The target is a CO dehydrogenase flavoprotein C-terminal domain-containing protein from the Vibrio harveyi group.

Target sequence: MIFTYNDGFYKLARITGPCHNLLCIKLSNVSVDNIIMTPVGAEQPENITADEVHKQVIEGLQYINEHFPLKFHVSEVQYLPSDTYSRNVYRKLIIEIARRILLESTD

Starting nanobody, numbered sequentially along the chain: QVQLVESGGGLVQAGDSLRLSCAASGRTLRGGRMGWFRQAPGKERERVASIIVLDGSTDYADSVKGRFTISRDNAKRTLYLQMNTLKPEDTAVYYCAAAGAGFRTYWGQGTQVTVSS

Predicted structure:
Amino acid sequence: MIFTYNDGFYKLARITGPCHNLLCIKLSNVSVDNIIMTPVGAEQPENITADEVHKQVIEGLQYINEHFPLKFHVSEVQYLPSDTYSRNVYRKLIIEIARRILLESTD
Amino acid sequence: QVQLVESGGGLVQAGDSLRLSCAASGRTLRGGRMGWFRQAPGKERERVASIIVLDGSTDYADSVKGRFTISRDNAKRTLYLQMNTLKPEDTAVYYCAAAGAGFRTYWGQGTQVTVSS
């Protein structure tokens, strides 16, 4: 997985064989009622929608925050509409982004 | 592992100020969250304030907004809580917290703050 930070976004790309998935997030100190969802990159084909990515991100955040008293929140999400469809990949990606942000070092 | 040691608690009168410190040792948490929690006798531990280390953004419980200020000195690896206009209901053990790997939370041993009327 390729993990980067620029322009206020934490970005994680997963490439598994022919599959490609990108998630970018901006942190928030508080829970946000309306997370801003922004498509980036190639718009066609539209294999995944903002609503599906949003649902999976919310499921991942709920998993994180169930047992994490300091909480982990996001205000903005960027995604790639031409990514490979999956029911749970963006849930896994937000959890992994959170894990990497909370680690001391990535060396 | 992260070790957290709080200091600066004590007995004060209503209206006084106190500054709590939390010294962190061991591996520092990049970009993680730190915060102050408190627990009064017979009550659950509650969040007082939190900060995101990377960007410095802060959040406060409603009961302390405008009176308490969280800050961090990254060079000294020290988290602060400035508590102004203290009230008897602020009486509690105050805990420093920091996020760790695998969503673990590291806690200090706590420092007692007692506010008499």
């Amino acid at each position: 997985m390729i993990f980067t930070y620029n322009d206020g976004f934490y970005k994680l790309a997963r490439i598994t064989g022919p599959c490609h998935n990108l998630l970018c997030i901006k942190l928030s100190n508080v829970s946000v009622d309306n997370i801003i969802m922004t498509p980036v990159g190639a718009e066609q084909p539209e294999n995944i929608t903002a609503d599906e990515v949003h649902k999976q991100v919310i499921e991942g955040l709920q998993y994180i925050n169930e047992h994490f008293p300091l909480k982990f929140h996001v205000s903005e999400v960027q995604y790639l509409p031409s990514d490979t469809y999956s029911r749970n990949v963006y849930r896994k990606l937000i959890i992994e982004i959170a894990r990497r942000i909370l680690l001391e070092s990535t060396d | 592992q992260v070790q957290l040691v709080e200091s600066g608690g004590g007995l004060v009168q209503a209206g006084d100020s106190l500054r709590l410190s939390c010294a962190a040792s061991g591996r520092t948490l990049r970009g993680g969250r730190m915060g102050w929690f408190r627990q009064a006798p017979g009550k659950e531990r509650e969040r007082v304030a939190s900060i995101i280390v990377l960007d410095g953004s802060t959040d406060y419980a409603d009961s302390v907004k405008g009176r308490f200020t969280i800050s961090r000195d990254n060079a000294k690896r020290t988290l602060y809580l400035q508590m102004n206009t203290l009230k008897p209901e602020d009486t509690a053990v105050y805990y420093c917290a920091a996020a760790g790997a695998g969503f673990r939370t590291y806690w200090g041993q706590g420092t007692q703050v007692t506010v008499s009327s």

All structures and outcomes here are computed predictions, untested by experiment.

The first trial is R33I/F103D. In CDR1, Arg33 hydrogen-bonds to target Asn29 and the backbone of Leu70 and Lys71, while Phe103 in CDR3 nestles among target Ile64, Phe68, Ile95, Ala98, Arg99 and Leu102. The verdict is sharply reduced predicted binding relative to the starting design, our baseline. The variant cannot be placed reliably. Burying a carboxylate and losing hydrogen bonds could each be costly, and the pair does not separate them.

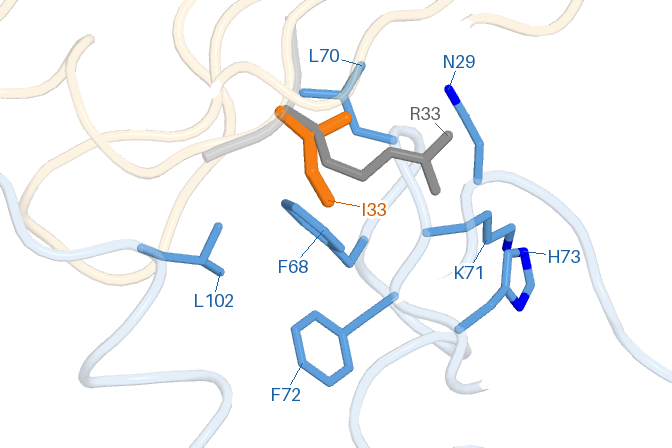
R33I superposed on the baseline pose, with the old side chain gray, the new one orange, and target residues including Asn29, Leu70 and Lys71 blue. Here and below, any dashes link polar atoms that lie close in one sampled model; the text goes by what most predictions agree on, which may be fewer bonds.

Next, A101L enlarges a CDR3 alanine that grazes target Leu102 and Leu103. The prediction: a worse binder. No dependable pose emerges, so I can only infer that leucine is too bulky here, despite its hydrophobic neighbours.

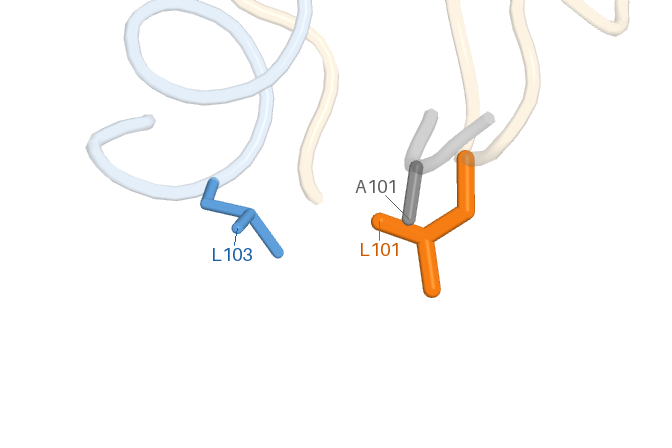
A101L beside target Leu103.

One position earlier, G100I replaces a glycine that brushes target Leu102. The computed change in binding is a large decrease, with the docking left uncertain. A bulky, beta-branched side chain may crowd the loop or restrict its backbone.

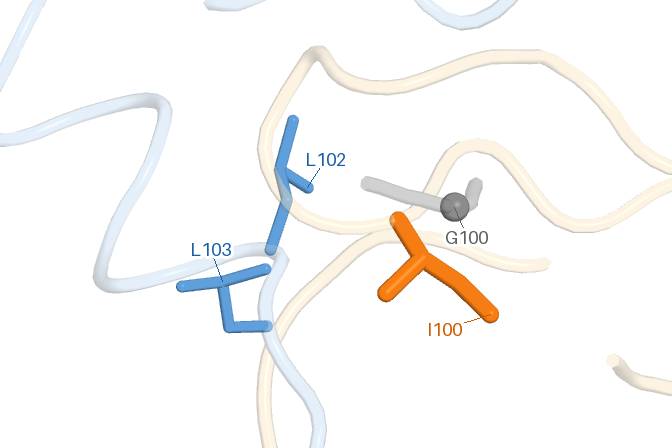
G100I superposed on the baseline pose, near target Leu102 and Leu103.

R27V/F103Y shortens a CDR1 arginine resting against target Glu104 and adds a hydroxyl to the ring lodged between the target's helices. Set against the baseline, this variant is predicted to bind far more weakly. Its contacts are unresolved. The hydroxyl may lack a partner in that greasy pocket, though losing the arginine could also matter.

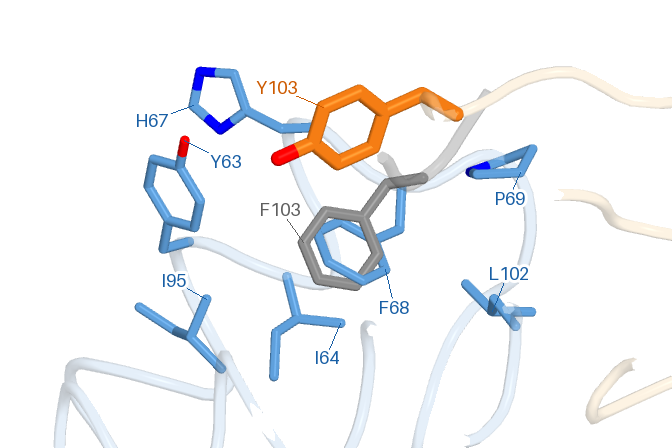
F103Y among target Tyr63, Ile64, Phe68, Ile95 and Leu102.

F103N changes only that ring, putting a small amide where it meets target Ile64, Phe68 and Ile95. The verdict is greatly reduced binding in the model, with no trustworthy pose. This isolates Phe103, and suggests that a short polar group cannot replace the nonpolar surface it buries.

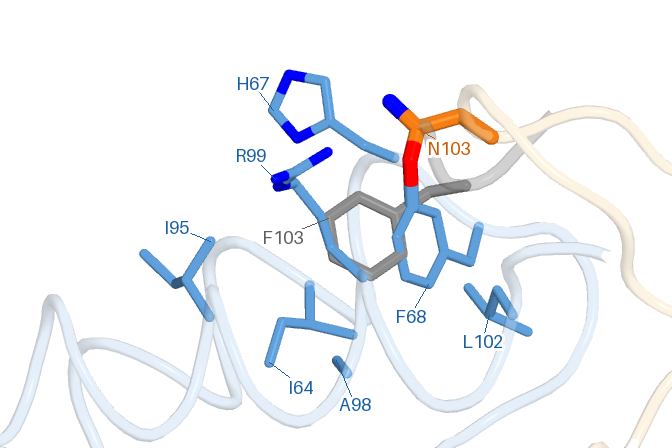
F103N with target Ile64, Phe68, Ile95, Ala98 and Leu102.

L29F/R33T alters two CDR1 residues: Leu29, which skims target Glu104, and Arg33, with its hydrogen bonds to target Asn29, Leu70 and Lys71. The prediction: essentially no change in binding, so the baseline stands. Thr33 keeps only a contact with target Leu70, while Phe29 settles against target Glu104. Binder Thr28 gains a hydrogen bond to target Asp107, binder Ala101 a backbone hydrogen bond to target Leu102, and binder Thr105 a contact with target Pro69. These gains may offset the arginine's lost bonds.

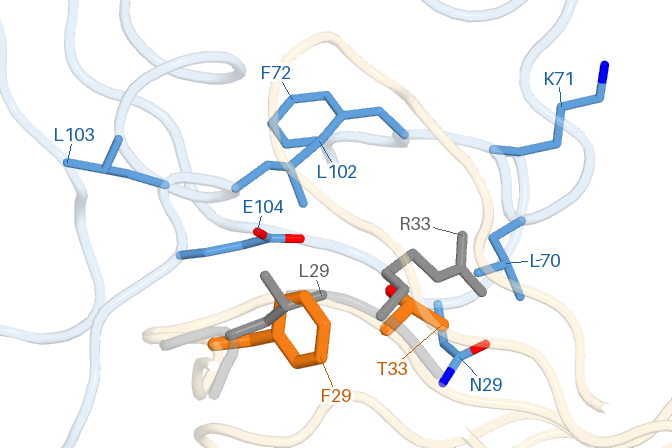
L29F/R33T with target Asn29, Leu70, Lys71 and Glu104.

R27H puts histidine in place of the arginine lying against target Glu104. The computed change in binding is negligible, and the substitution is not kept. His27 just reaches target Ser105, binder Arg33 loses its bond to the target's Leu70 backbone, and binder Leu54 leaves target Tyr10. The original contact at position 27 appears dispensable.

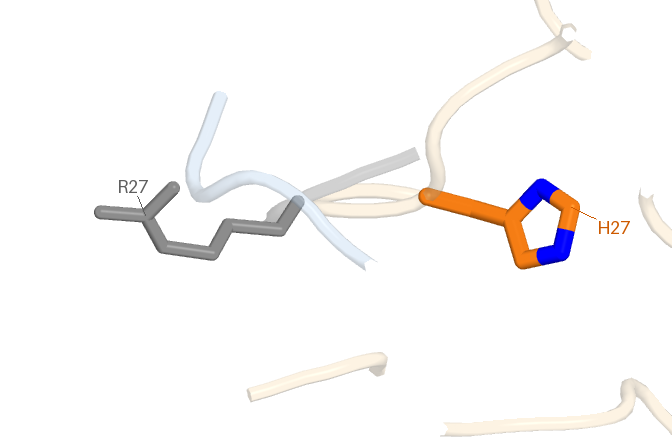
R27H, with the earlier binder superposed on the new pose.

In CDR2, T58A trims a threonine in marginal contact with target Asn29. Compared with the baseline, the variant is a stronger predicted binder, and it becomes the new baseline. Ala58 is just as marginal, and binder Leu54 loses its contact with target Tyr10, so the contacts do not explain the gain.

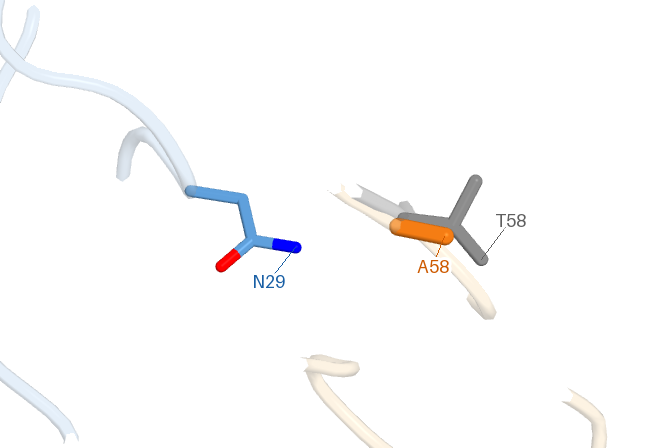
T58A near target Asn29.

On that background, A99K lengthens a CDR3 alanine seated against target Phe68 and Leu102. The verdict is much weaker predicted binding. The model finds no convincing placement, plausibly because a long, charged side chain has neither room nor a counter-charge on this hydrophobic patch.

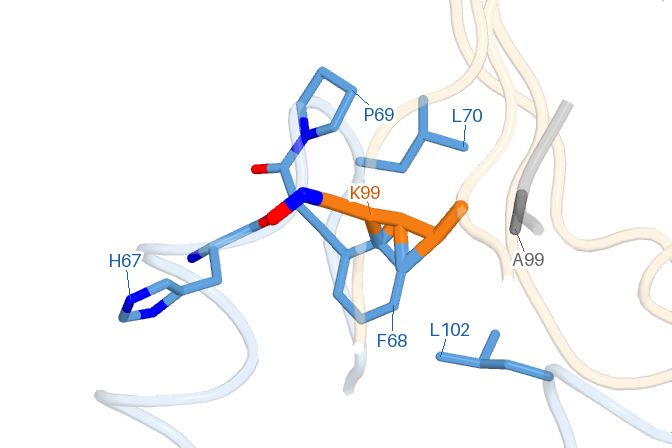
A99K with target Phe68, Pro69, Leu70 and Leu102.

R30S/T105S introduces two serines. Arg30 in CDR1 shares a backbone hydrogen bond with target Leu103, and Thr105 in CDR3 lightly meets target Phe68 and Pro69. The prediction: a far worse binder, with no reliable geometry. Serine could make the same backbone bond, so a change in loop shape or side-chain packing is more likely, and either substitution could be responsible.

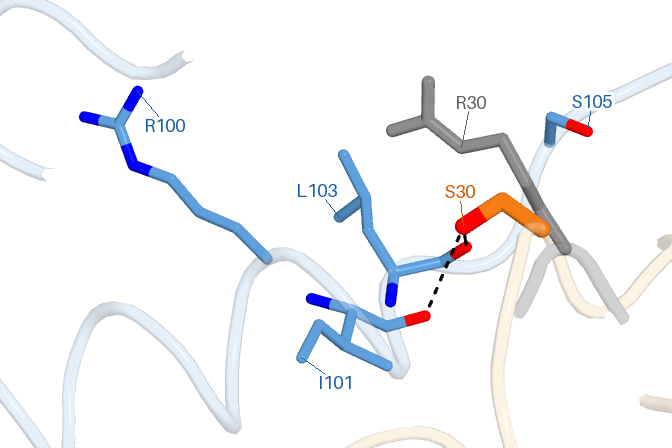
R30S near target Arg100, Ile101, Leu103 and Ser105.

R33V removes, by itself, the side chain that hydrogen-bonds to target Asn29 and the backbone of Leu70 and Lys71. Computed binding falls steeply, and the pose becomes uncertain. Valine can neither reach as far nor supply those bonds. Similarly sized threonine is tolerated alongside L29F, perhaps because that variant finds compensating contacts.

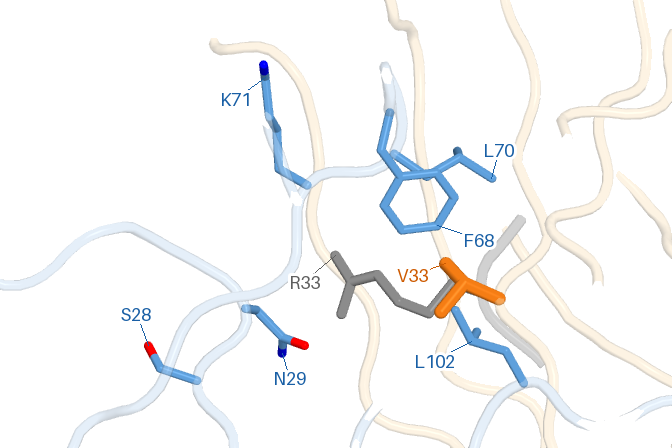
R33V with target Asn29, Phe68, Leu70 and Lys71.

A99G deletes the methyl group facing target Phe68 and Leu102. Against the baseline, this variant is predicted to bind more strongly, and it is carried forward with T58A. Gly99 only skims target Phe68, Leu70 and Leu102. Binder Arg33 gains contact with target Phe72, while binder Ser57 loses a backbone hydrogen bond to target Asn29. Taken with the lysine result, this suggests a tight spot where less bulk or more backbone freedom helps the loop settle.

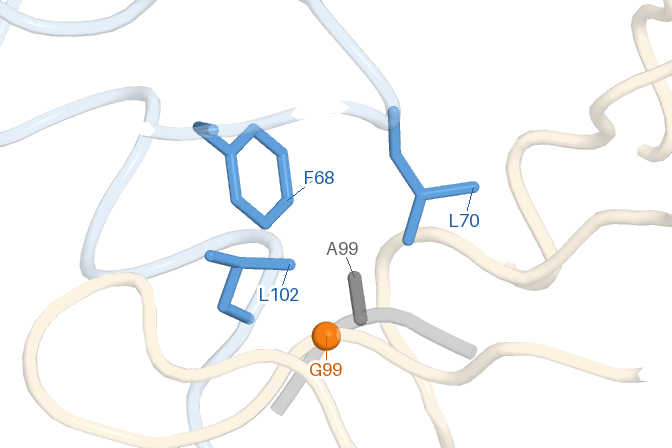
A99G beside target Phe68, Leu70 and Leu102.

V53K/G100D adds two charges, at a CDR2 valine with no persistent target contact and at the CDR3 glycine bordering target Leu102. The verdict is greatly improved predicted binding, and both join the baseline. The pose shifts, and Lys53 forms a salt bridge with target Glu104. Binder Leu54 now meets target Glu104 and Thr106, and binder Asp55 meets target Tyr10. In exchange, binder Arg33 leaves target Phe68 and Phe72, and binder Ile52 leaves target Leu27.

The salt bridge is an attractive explanation, but neither substitution is tested alone. Asp100 still hardly contacts target Leu102, although it shows that this position need not be glycine.

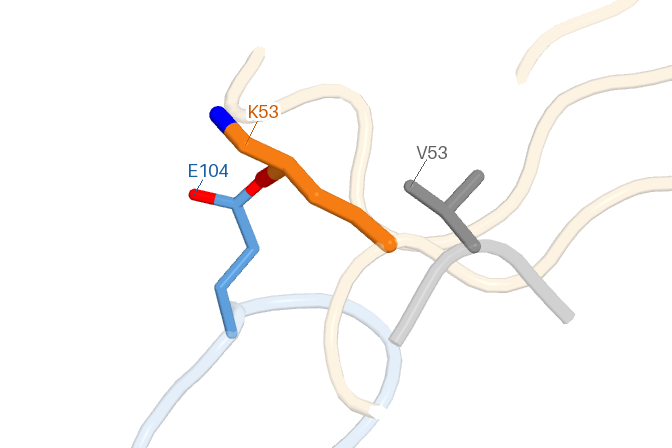
V53K with target Glu104.

G32L/S50T changes a CDR1 glycine whose backbone hydrogen-bonds to that of target Leu102, and a CDR2 serine at the fringe of target Leu70. The prediction: a much poorer binder. Leu32 retains only a glancing contact with target Leu102, and Thr50 remains peripheral. Binder Lys53 trades its salt bridge for contacts with target Ser105 and Asp107, and binder Arg30 comes off target Leu103. I suspect leucine blocks the close backbone approach, though threonine may contribute.

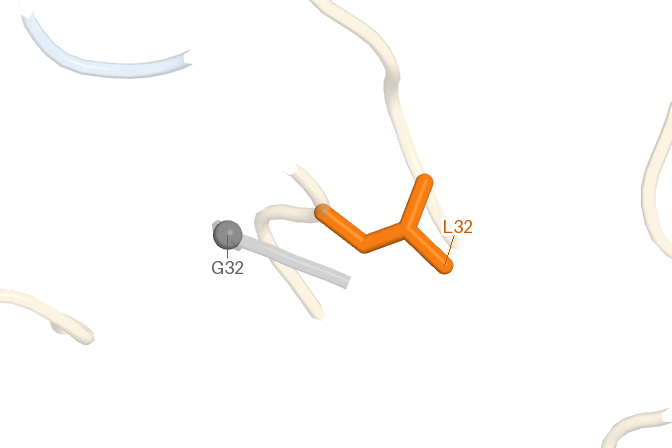
G32L, with the earlier binder superposed on the new pose.

R33Y brings an aromatic ring to the position where arginine now lies against target Leu70 and Leu102 and bonds to the Lys71 backbone. The computed change in binding is about nil, so arginine stays. Tyr33 contacts target Phe68, Leu70, Lys71, Phe72 and Leu102, hydrogen-bonding to the backbone of Leu70 and Lys71. Binder Arg47 also gains a bond to the target's Leu70 backbone. Tyrosine seems to reproduce arginine's reach and polar tip, with no net benefit from the extra contacts.

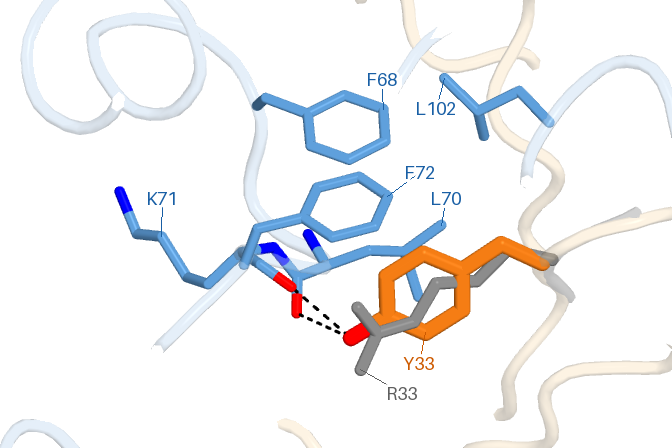
R33Y among target Phe68, Leu70, Lys71, Phe72 and Leu102.

G31N/F103I replaces a CDR1 glycine that grazes target Glu104, along with the phenylalanine in the helical pocket, whose contacts now include target Tyr63. Set against the baseline, the variant is expected to bind far more weakly. It has no well-defined pose. Isoleucine is hydrophobic but may fill the pocket less well than a flat ring, and Asn31 could separately disturb CDR1.

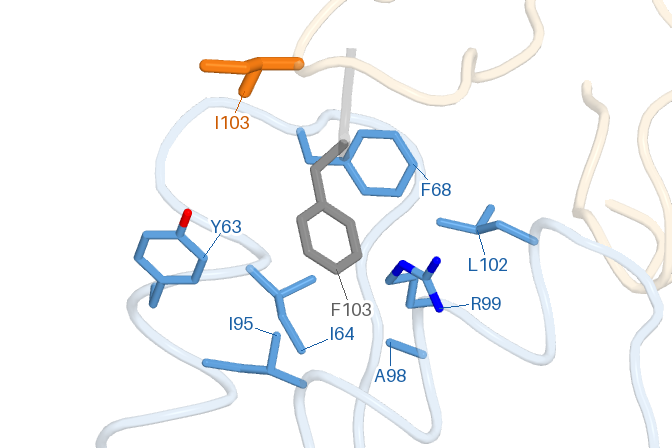
F103I superposed on the baseline pose, among target Tyr63, Ile64, Phe68, Ile95 and Leu102.

The best design overall carries V53K/T58A/A99G/G100D. Its interface is confidently modelled, and it is predicted to bind far better than the starting nanobody.

Final sequence: QVQLVESGGGLVQAGDSLRLSCAASGRTLRGGRMGWFRQAPGKERERVASIIKLDGSADYADSVKGRFTISRDNAKRTLYLQMNTLKPEDTAVYYCAAGDAGFRTYWGQGTQVTVSS

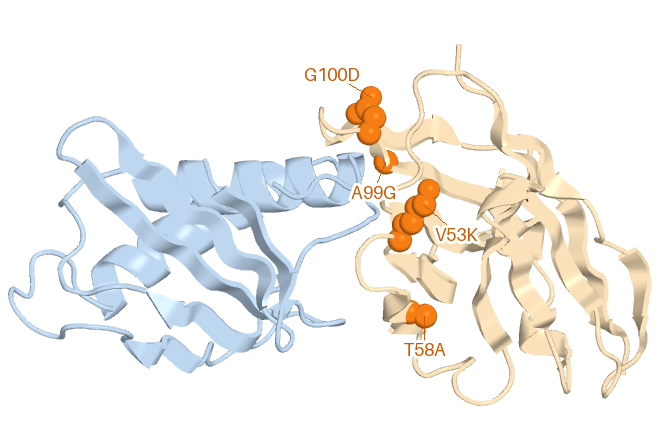
The final complex, with the target pale blue, the binder pale orange and the side chains of V53K/T58A/A99G/G100D as orange spheres.

For this target, the predictions favor phenylalanine at binder position 103, filling the pocket lined by target Tyr63, Ile64, Phe68, Ile95, Ala98, Arg99 and Leu102. Every variant that replaces it fares much worse, although only asparagine is tested alone. Nearby they favor small binder residues, glycine at 99 and alanine at 101. The framework's Phe37 and Trp107 cover target Pro69, and binder Gly32 pairs its backbone with that of target Leu102. Binder position 33 suits a long side chain with a hydrogen-bonding tip, arginine or tyrosine, that reaches the target's Lys71 backbone.

In CDR2, the favored arrangement has Lys53 paired with target Glu104, a gain seen only together with binder Asp100. Binder Leu54 and Asp55 lie against target Tyr10, and Ala58 is preferred for reasons the contacts leave open. The predictions argue against lysine at binder position 99, bulky aliphatic residues at 100 or 101, valine at 33, a small polar residue at 103 and, less certainly, added bulk at 32.